Nanobody mutations at a surface of a Haliscomenobacter GntR-family regulator

The surface covered by the binder lay in the N-terminal portion of a GntR-family transcriptional regulator from Haliscomenobacter, and it was assembled from helices, loops and short strands. The binder was a nanobody (VHH) of 122 residues. All structures and binding effects described here were inferred by computation, and none was observed experimentally.

Target sequence, possibly a single domain of the protein: MNWNDHKAIYLQIVDRIIDEVLMEQVKAGDRALSVRELAAQVQVNPNTVVRSYGLLEREGILYNQRGLGFYIAENALEKARSLKRKTFIEETLPEVFKTMNLLQISLQDLHSFHLQFQNINS

Starting nanobody sequence: QVQLQESGGGLVQPGGSLTLSCAASGYTDYIDAMGWFRQAPGKENEGVAAIETFNGRTTYADSVKGRFTISRDNAKDTVYLRMNSLKPEDTAIYYCASKRRSLVTGPATIYWGQGTQVTVSS

Residues were numbered sequentially along each chain, without an antibody numbering scheme. In the starting model, the nanobody's CDR1 placed Y27 against target M23 and Y30 against target R16 and D19. Its CDR3 residues R101 to V104 ran across target R16 and E20 and reached a group of nonpolar side chains. Each design carried one mutation and was compared with the current lead, the best design up to that point, which was initially the starting sequence.

The CDR3 mutation V104->L was checked in silico and looked neutral for binding. The valine had rested against target I17, V26, A32 and I72, with a main-chain hydrogen bond to the main chain of target L33. Leucine preserved these contacts, reached target Y53 and L62, and added a backbone hydrogen bond to target E20, while binder T105 came against target V26. The hydrophobic pocket apparently had room for another carbon, but the extra contacts brought no net benefit, and valine was retained.

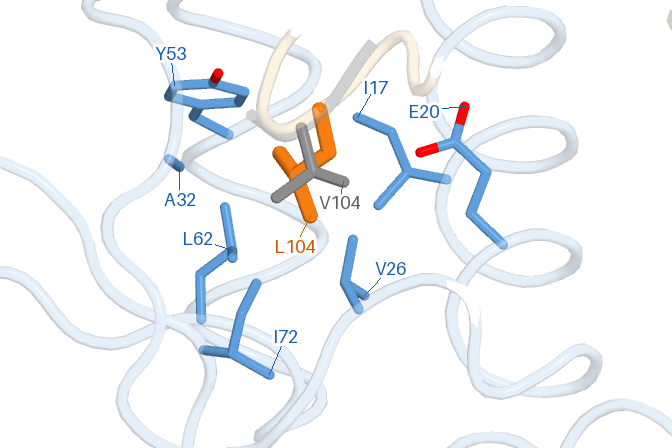
V104->L near target I17, V26, A32, Y53, L62 and I72, with the old side chain in gray, the new one in orange and target residues in blue. In every panel, a dashed line is a polar contact in that particular model; a bond that most other predictions lack is treated as absent in the text.

The outcome of V104->Y was a large predicted destabilization of the complex. The variant could not be placed reliably on the target, so its contacts were unknown. A rigid ring with a polar hydroxyl was probably too much for the pocket around target I17, V26, A32 and I72, which had accommodated valine and leucine. The mutation was dropped.

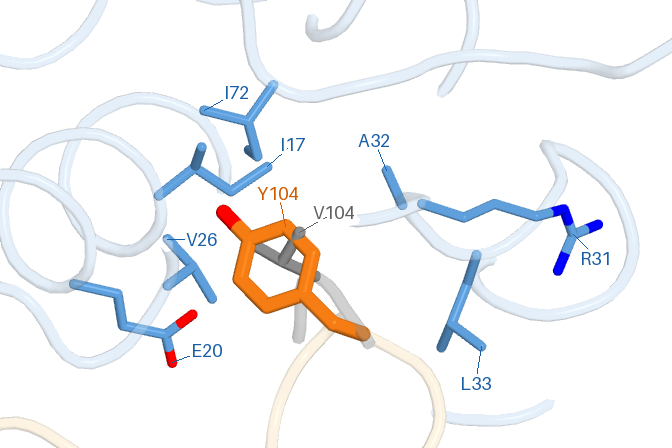
V104->Y with target I17, V26, A32, L33 and I72.

In CDR1, D32->Y lowered the predicted affinity and was not kept. The aspartate had only grazed target R16, and the tyrosine variant gave no dependable binding geometry. Losing a negative charge near that arginine may have mattered, as may the added bulk, but so faint an original contact could not settle the cause.

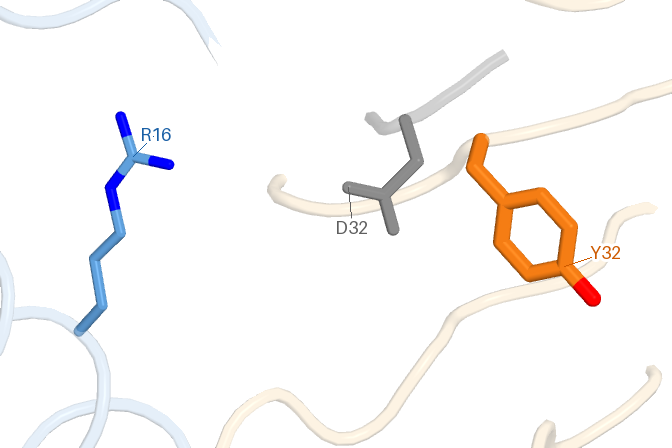
D32->Y beside target R16.

When modelled, V104->G looked like a weaker binder. The position of this variant on the target was also uncertain. Glycine had no side chain to bury among target I17, V26, A32 and I72, and its flexibility may have loosened the backbone pairing with target L33. Taken with the leucine and tyrosine designs, this suggested that the pocket needed a modest aliphatic group. Valine stayed.

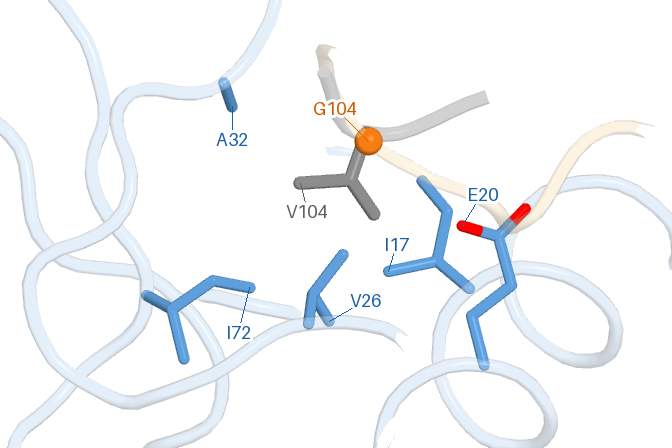
V104->G, overlaid on the earlier design's pose, with target I17, E20, V26, A32 and I72.

The CDR3 mutation R101->Q left the predicted stability of the complex about unchanged. Glutamine, like arginine, lay against target Q41 and formed a backbone hydrogen bond to target R16. Elsewhere, binder D32 gained a salt bridge with target R16, and binder S102 gained a backbone hydrogen bond to target Q41. The positive charge at this position therefore seemed dispensable, but with no overall gain the current lead stood.

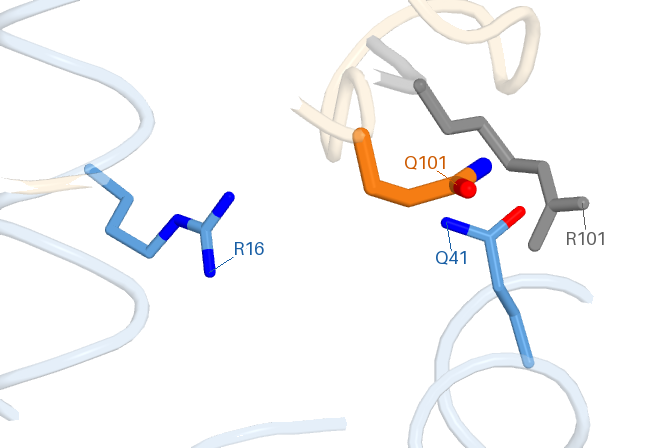
R101->Q with target R16 and Q41.

Further along CDR3, L103->V raised the predicted affinity. Leucine had contacted target R16, L38 and V42. Valine gave up the L38 and V42 contacts, stayed against R16, picked up target M1 and kept the backbone hydrogen bond to target E20. Greater burial was not an obvious explanation for a smaller side chain. Valine branches at the beta carbon and favors an extended backbone, which may have steadied this part of the loop. This design became the current lead.

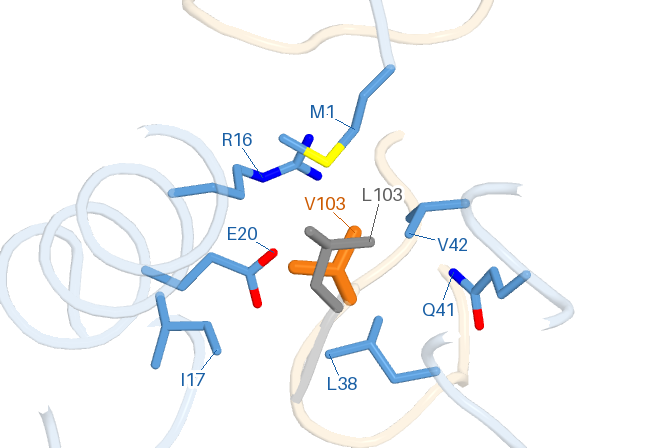
L103->V among target M1, R16, I17, E20, L38, Q41 and V42.

With V103 in place, V104->L was checked again by computation and looked detrimental to binding. Leucine kept the contacts with target I17, V26, A32 and I72 and the pairing with target L33, and a backbone hydrogen bond to target E20 replaced valine's packing against that residue. Binder R100, however, lost its packing and a hydrogen bond with target Q25. The larger side chain may have displaced the loop. A mutation that had been neutral in one background thus carried a cost in another, and V104 was retained.

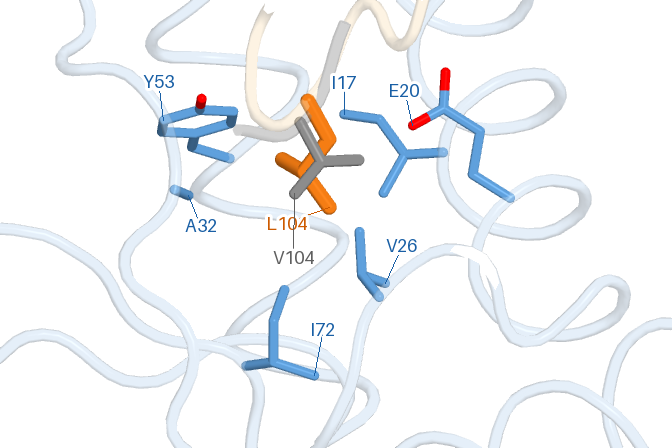
V104->L in the V103 background, with target I17, E20, V26, A32, Y53 and I72.

The CDR1 mutation Y30->W was predicted to destabilize the complex. Tyrosine had lain across target R16, D19 and M23 and hydrogen-bonded to D19, whereas tryptophan kept only the R16 contact. Binder Y27 took over the interaction with D19, but binder R100 lost its packing on target M23 and Q25 and its backbone bond to Q25, and came close to the like-charged target R16. The wider ring, lacking a hydroxyl, apparently fitted this helix face less well. Tyrosine was kept.

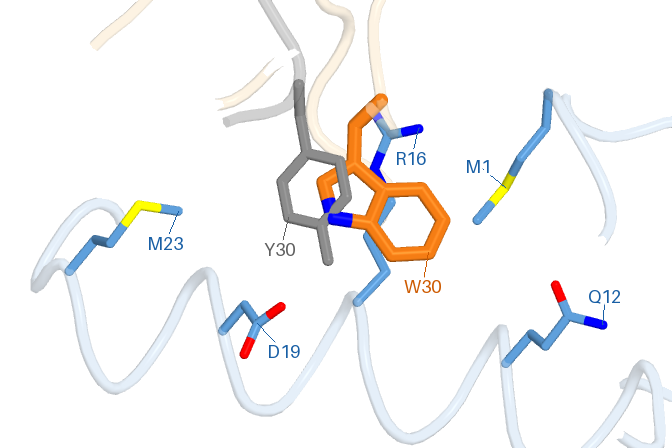
Y30->W with target R16, D19 and M23.

In CDR3, S102->E sharply lowered the predicted affinity and was discarded. The serine had formed a hydrogen bond with target E20, and no trustworthy arrangement of the complex emerged for the variant. The likely cause was the replacement of a small hydrogen-bond donor with a longer, negatively charged side chain next to a target carboxylate.

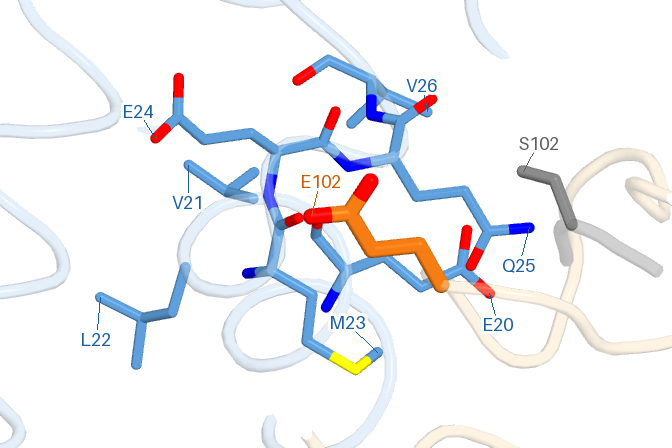
S102->E, overlaid on the earlier design's pose, near target E20, M23, E24, Q25 and V26.

Evaluated in silico, the CDR3 mutation T105->Q looked like a much weaker binder. Threonine had made only glancing contact with target V26, D30, R31 and L33, and the variant's placement was unresolved. Those light contacts did not explain so large an effect. A compact, beta-branched residue may have helped hold the neighboring V104 backbone against target L33. Threonine remained.

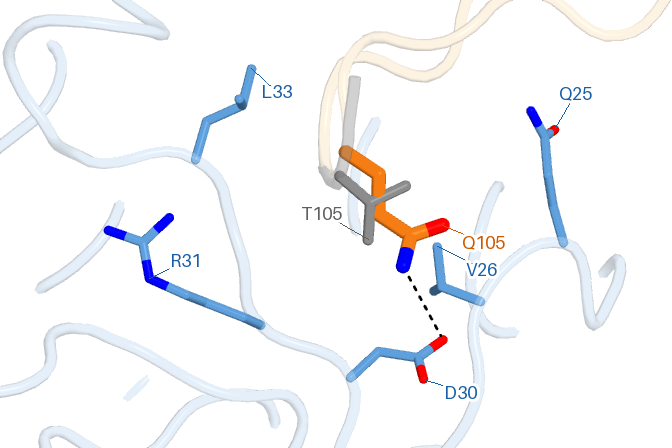
T105->Q with target Q25, V26, D30, R31 and L33.

The outcome of R100->N, also in CDR3, was a less stable complex in the model. Arginine had packed against target M23 and Q25 and hydrogen-bonded to Q25 through both its side chain and its backbone. Only the backbone bond survived with asparagine, which was presumably too short to supply the same combination of a nonpolar stem and a polar tip. The mutation was not adopted.

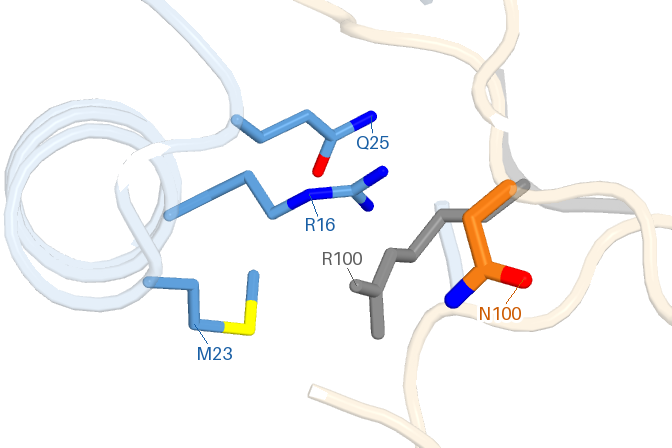
R100->N with target R16, M23 and Q25.

V103->I increased the predicted affinity. Isoleucine retained valine's contacts with target M1 and R16 and its backbone hydrogen bond to target E20, and it extended to target I17, L38 and V42. It appeared to combine the beta branching of valine with the hydrophobic reach of the original leucine. The I103 design became the current lead.

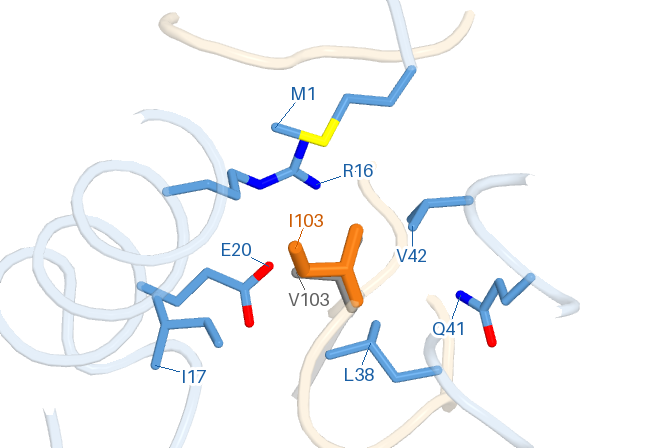
V103->I among target M1, R16, I17, E20, L38, Q41 and V42.

R101->G was tested computationally and looked strongly detrimental to binding. The backbone hydrogen bond to target R16 persisted, and another formed to target Q25. Binder V104 gained contact with target E20, while binder I103 lost contact with target V42. These small shifts hardly accounted for the size of the loss. Since glutamine had been tolerated here, added loop flexibility was a more plausible cause than the missing charge. Arginine was retained.

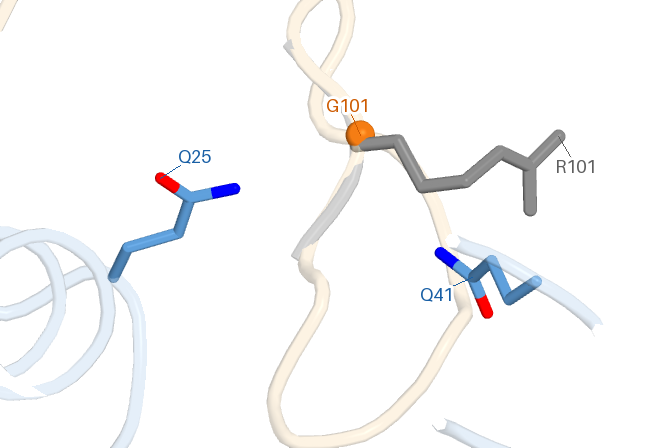
R101->G with target Q25 and Q41.

R100->Y destabilized the modelled complex. Tyrosine packed against target E20 and Q25 and hydrogen-bonded to E20, and binder V104 also gained contact with E20. Arginine's hydrogen bonds to target Q25 and its packing on target M23 were lost, however. As with asparagine, the replacement seemed unable to reproduce the way a long, flexible side chain spanned M23 and Q25. The current lead was unchanged.

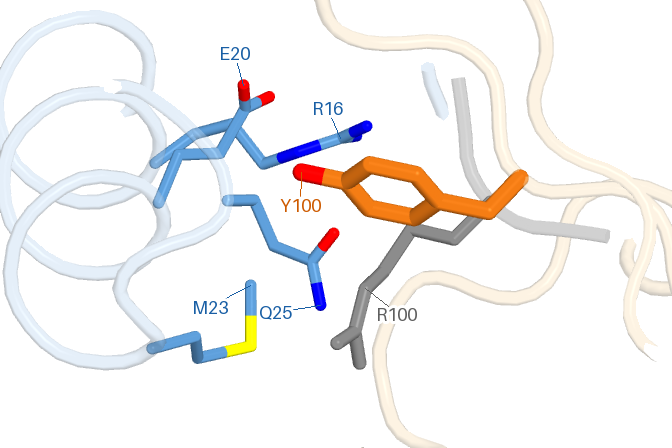
R100->Y with target R16, E20, M23 and Q25.

Later in CDR3, P107->K raised the predicted affinity. Both proline and lysine lay at the fringe of the interface and scarcely brushed target Q25, so direct contacts did not explain the gain. Removing proline's backbone constraint, or adding positive charge toward a partly acidic surface, could have contributed. K107 was carried forward alongside I103 in the current lead.

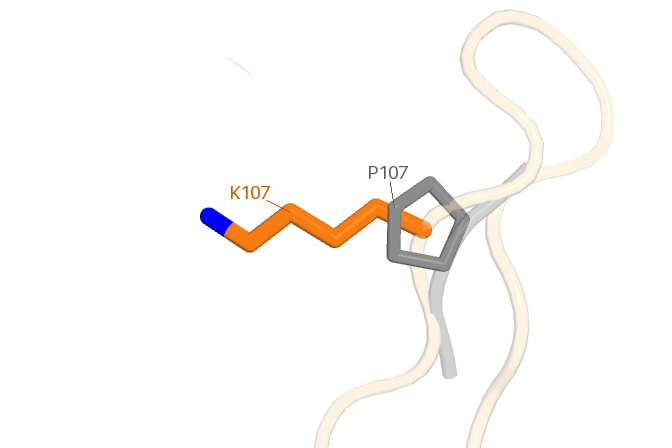
Close-up of P107->K, with no target residue near enough to be drawn.

I103->L, which restored the starting residue, looked like a step down in modelled binding. Leucine kept the contacts with target M1, R16 and V42 and the backbone bond to target E20, but touched target L38 in place of I17. Binder R101 gained contact with target Q41, whereas binder R100 lost its M23 packing and its backbone bond to Q25, and binder T105 left target V26. Because the two side chains are isomers, the result pointed to shape and agreed with a preference for beta branching. Isoleucine was kept.

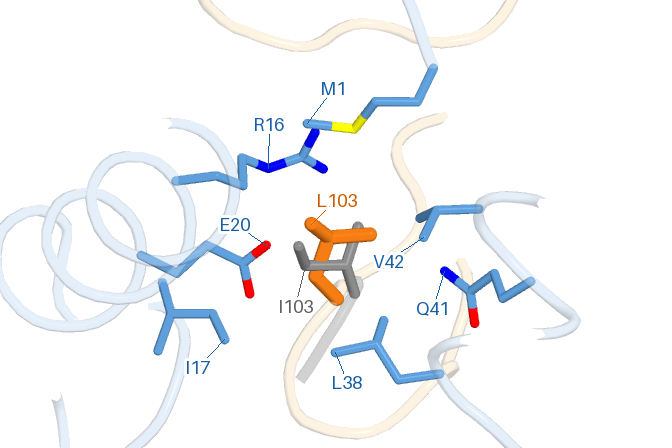
I103->L among target M1, R16, I17, E20, L38, Q41 and V42.

The outcome of Y30->M was a severe loss of predicted stability, and the mutation was rejected. Methionine abandoned target R16, D19 and M23 and lay against target M1, Q41 and V42 instead, indicating a shifted binding mode. Binder D29 formed a salt bridge with target R16, and binder R101 and I103 gained interactions with target Q41. Meanwhile, binder F54 left target N2, and binder R100 lost its M23 packing and its backbone bond to Q25. Together with the tryptophan design, this suggested that tyrosine's ring and its bond to target D19 helped orient the nanobody.

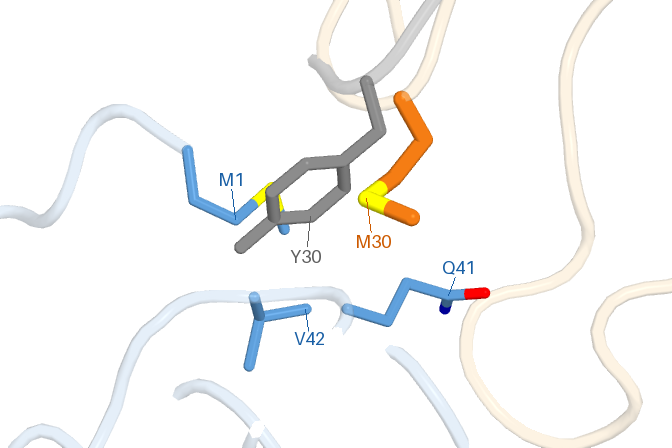
Y30->M, with the earlier binder overlaid on the new pose, near target M1, Q41 and V42.

In CDR2, F54->H left the predicted affinity essentially unchanged. Histidine rested against target N2 as phenylalanine had, although binder S102 lost its backbone hydrogen bond to target Q41. This peripheral site seemed to accept either a nonpolar or a polar ring. Phenylalanine was retained.

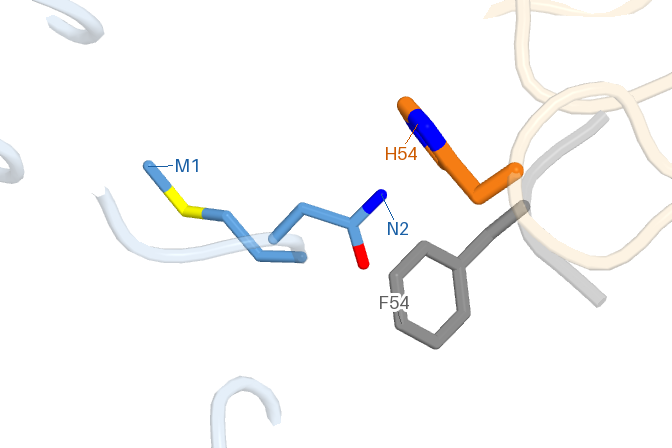
F54->H with target M1 and N2.

The best design overall carried L103->I, reached by way of valine, and P107->K. It was predicted to bind far better than the starting nanobody, although confidence in its modelled interface was only moderate.

Final nanobody sequence: QVQLQESGGGLVQPGGSLTLSCAASGYTDYIDAMGWFRQAPGKENEGVAAIETFNGRTTYADSVKGRFTISRDNAKDTVYLRMNSLKPEDTAIYYCASKRRSIVTGKATIYWGQGTQVTVSS

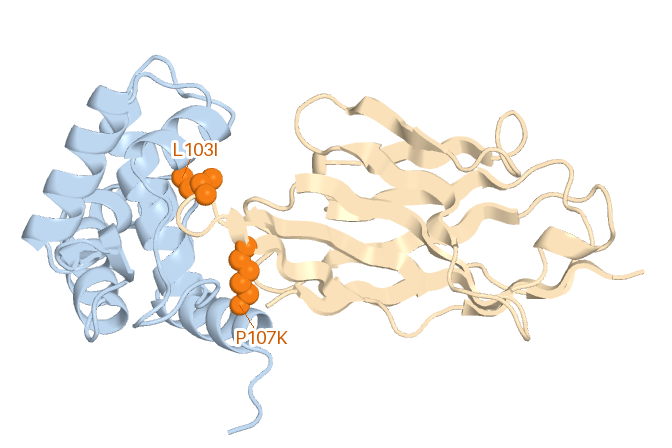
The whole final complex, with the target in pale blue, the binder in pale orange and the side chains that differ from the start as orange spheres.

Overall, the predictions favored a binder whose CDR3 presented adjacent beta-branched hydrophobic residues. Isoleucine was preferred at binder position 103, against target M1, R16, I17 and V42. Valine was preferred at 104, where it sat among target I17, V26, A32 and I72 and paired its backbone with target L33. Around this core, the models favored binder Y30 across target R16, D19 and M23, the long side chain of R100 over target M23 and Q25, the small donor S102 beside target E20, and the compact T105 near target V26. Lysine was favored over proline at binder position 107 for reasons that remained unclear, while glutamine at 101 and histidine at 54 were tolerated. The predictions argued against glycine at binder positions 101 and 104, tyrosine at 32 and 104, an acidic residue at 102, glutamine at 105, and leucine in the hydrophobic pair. They also disfavored replacements of Y30 or R100 that gave up side-chain hydrogen bonds to target D19 or Q25, even when new contacts appeared elsewhere.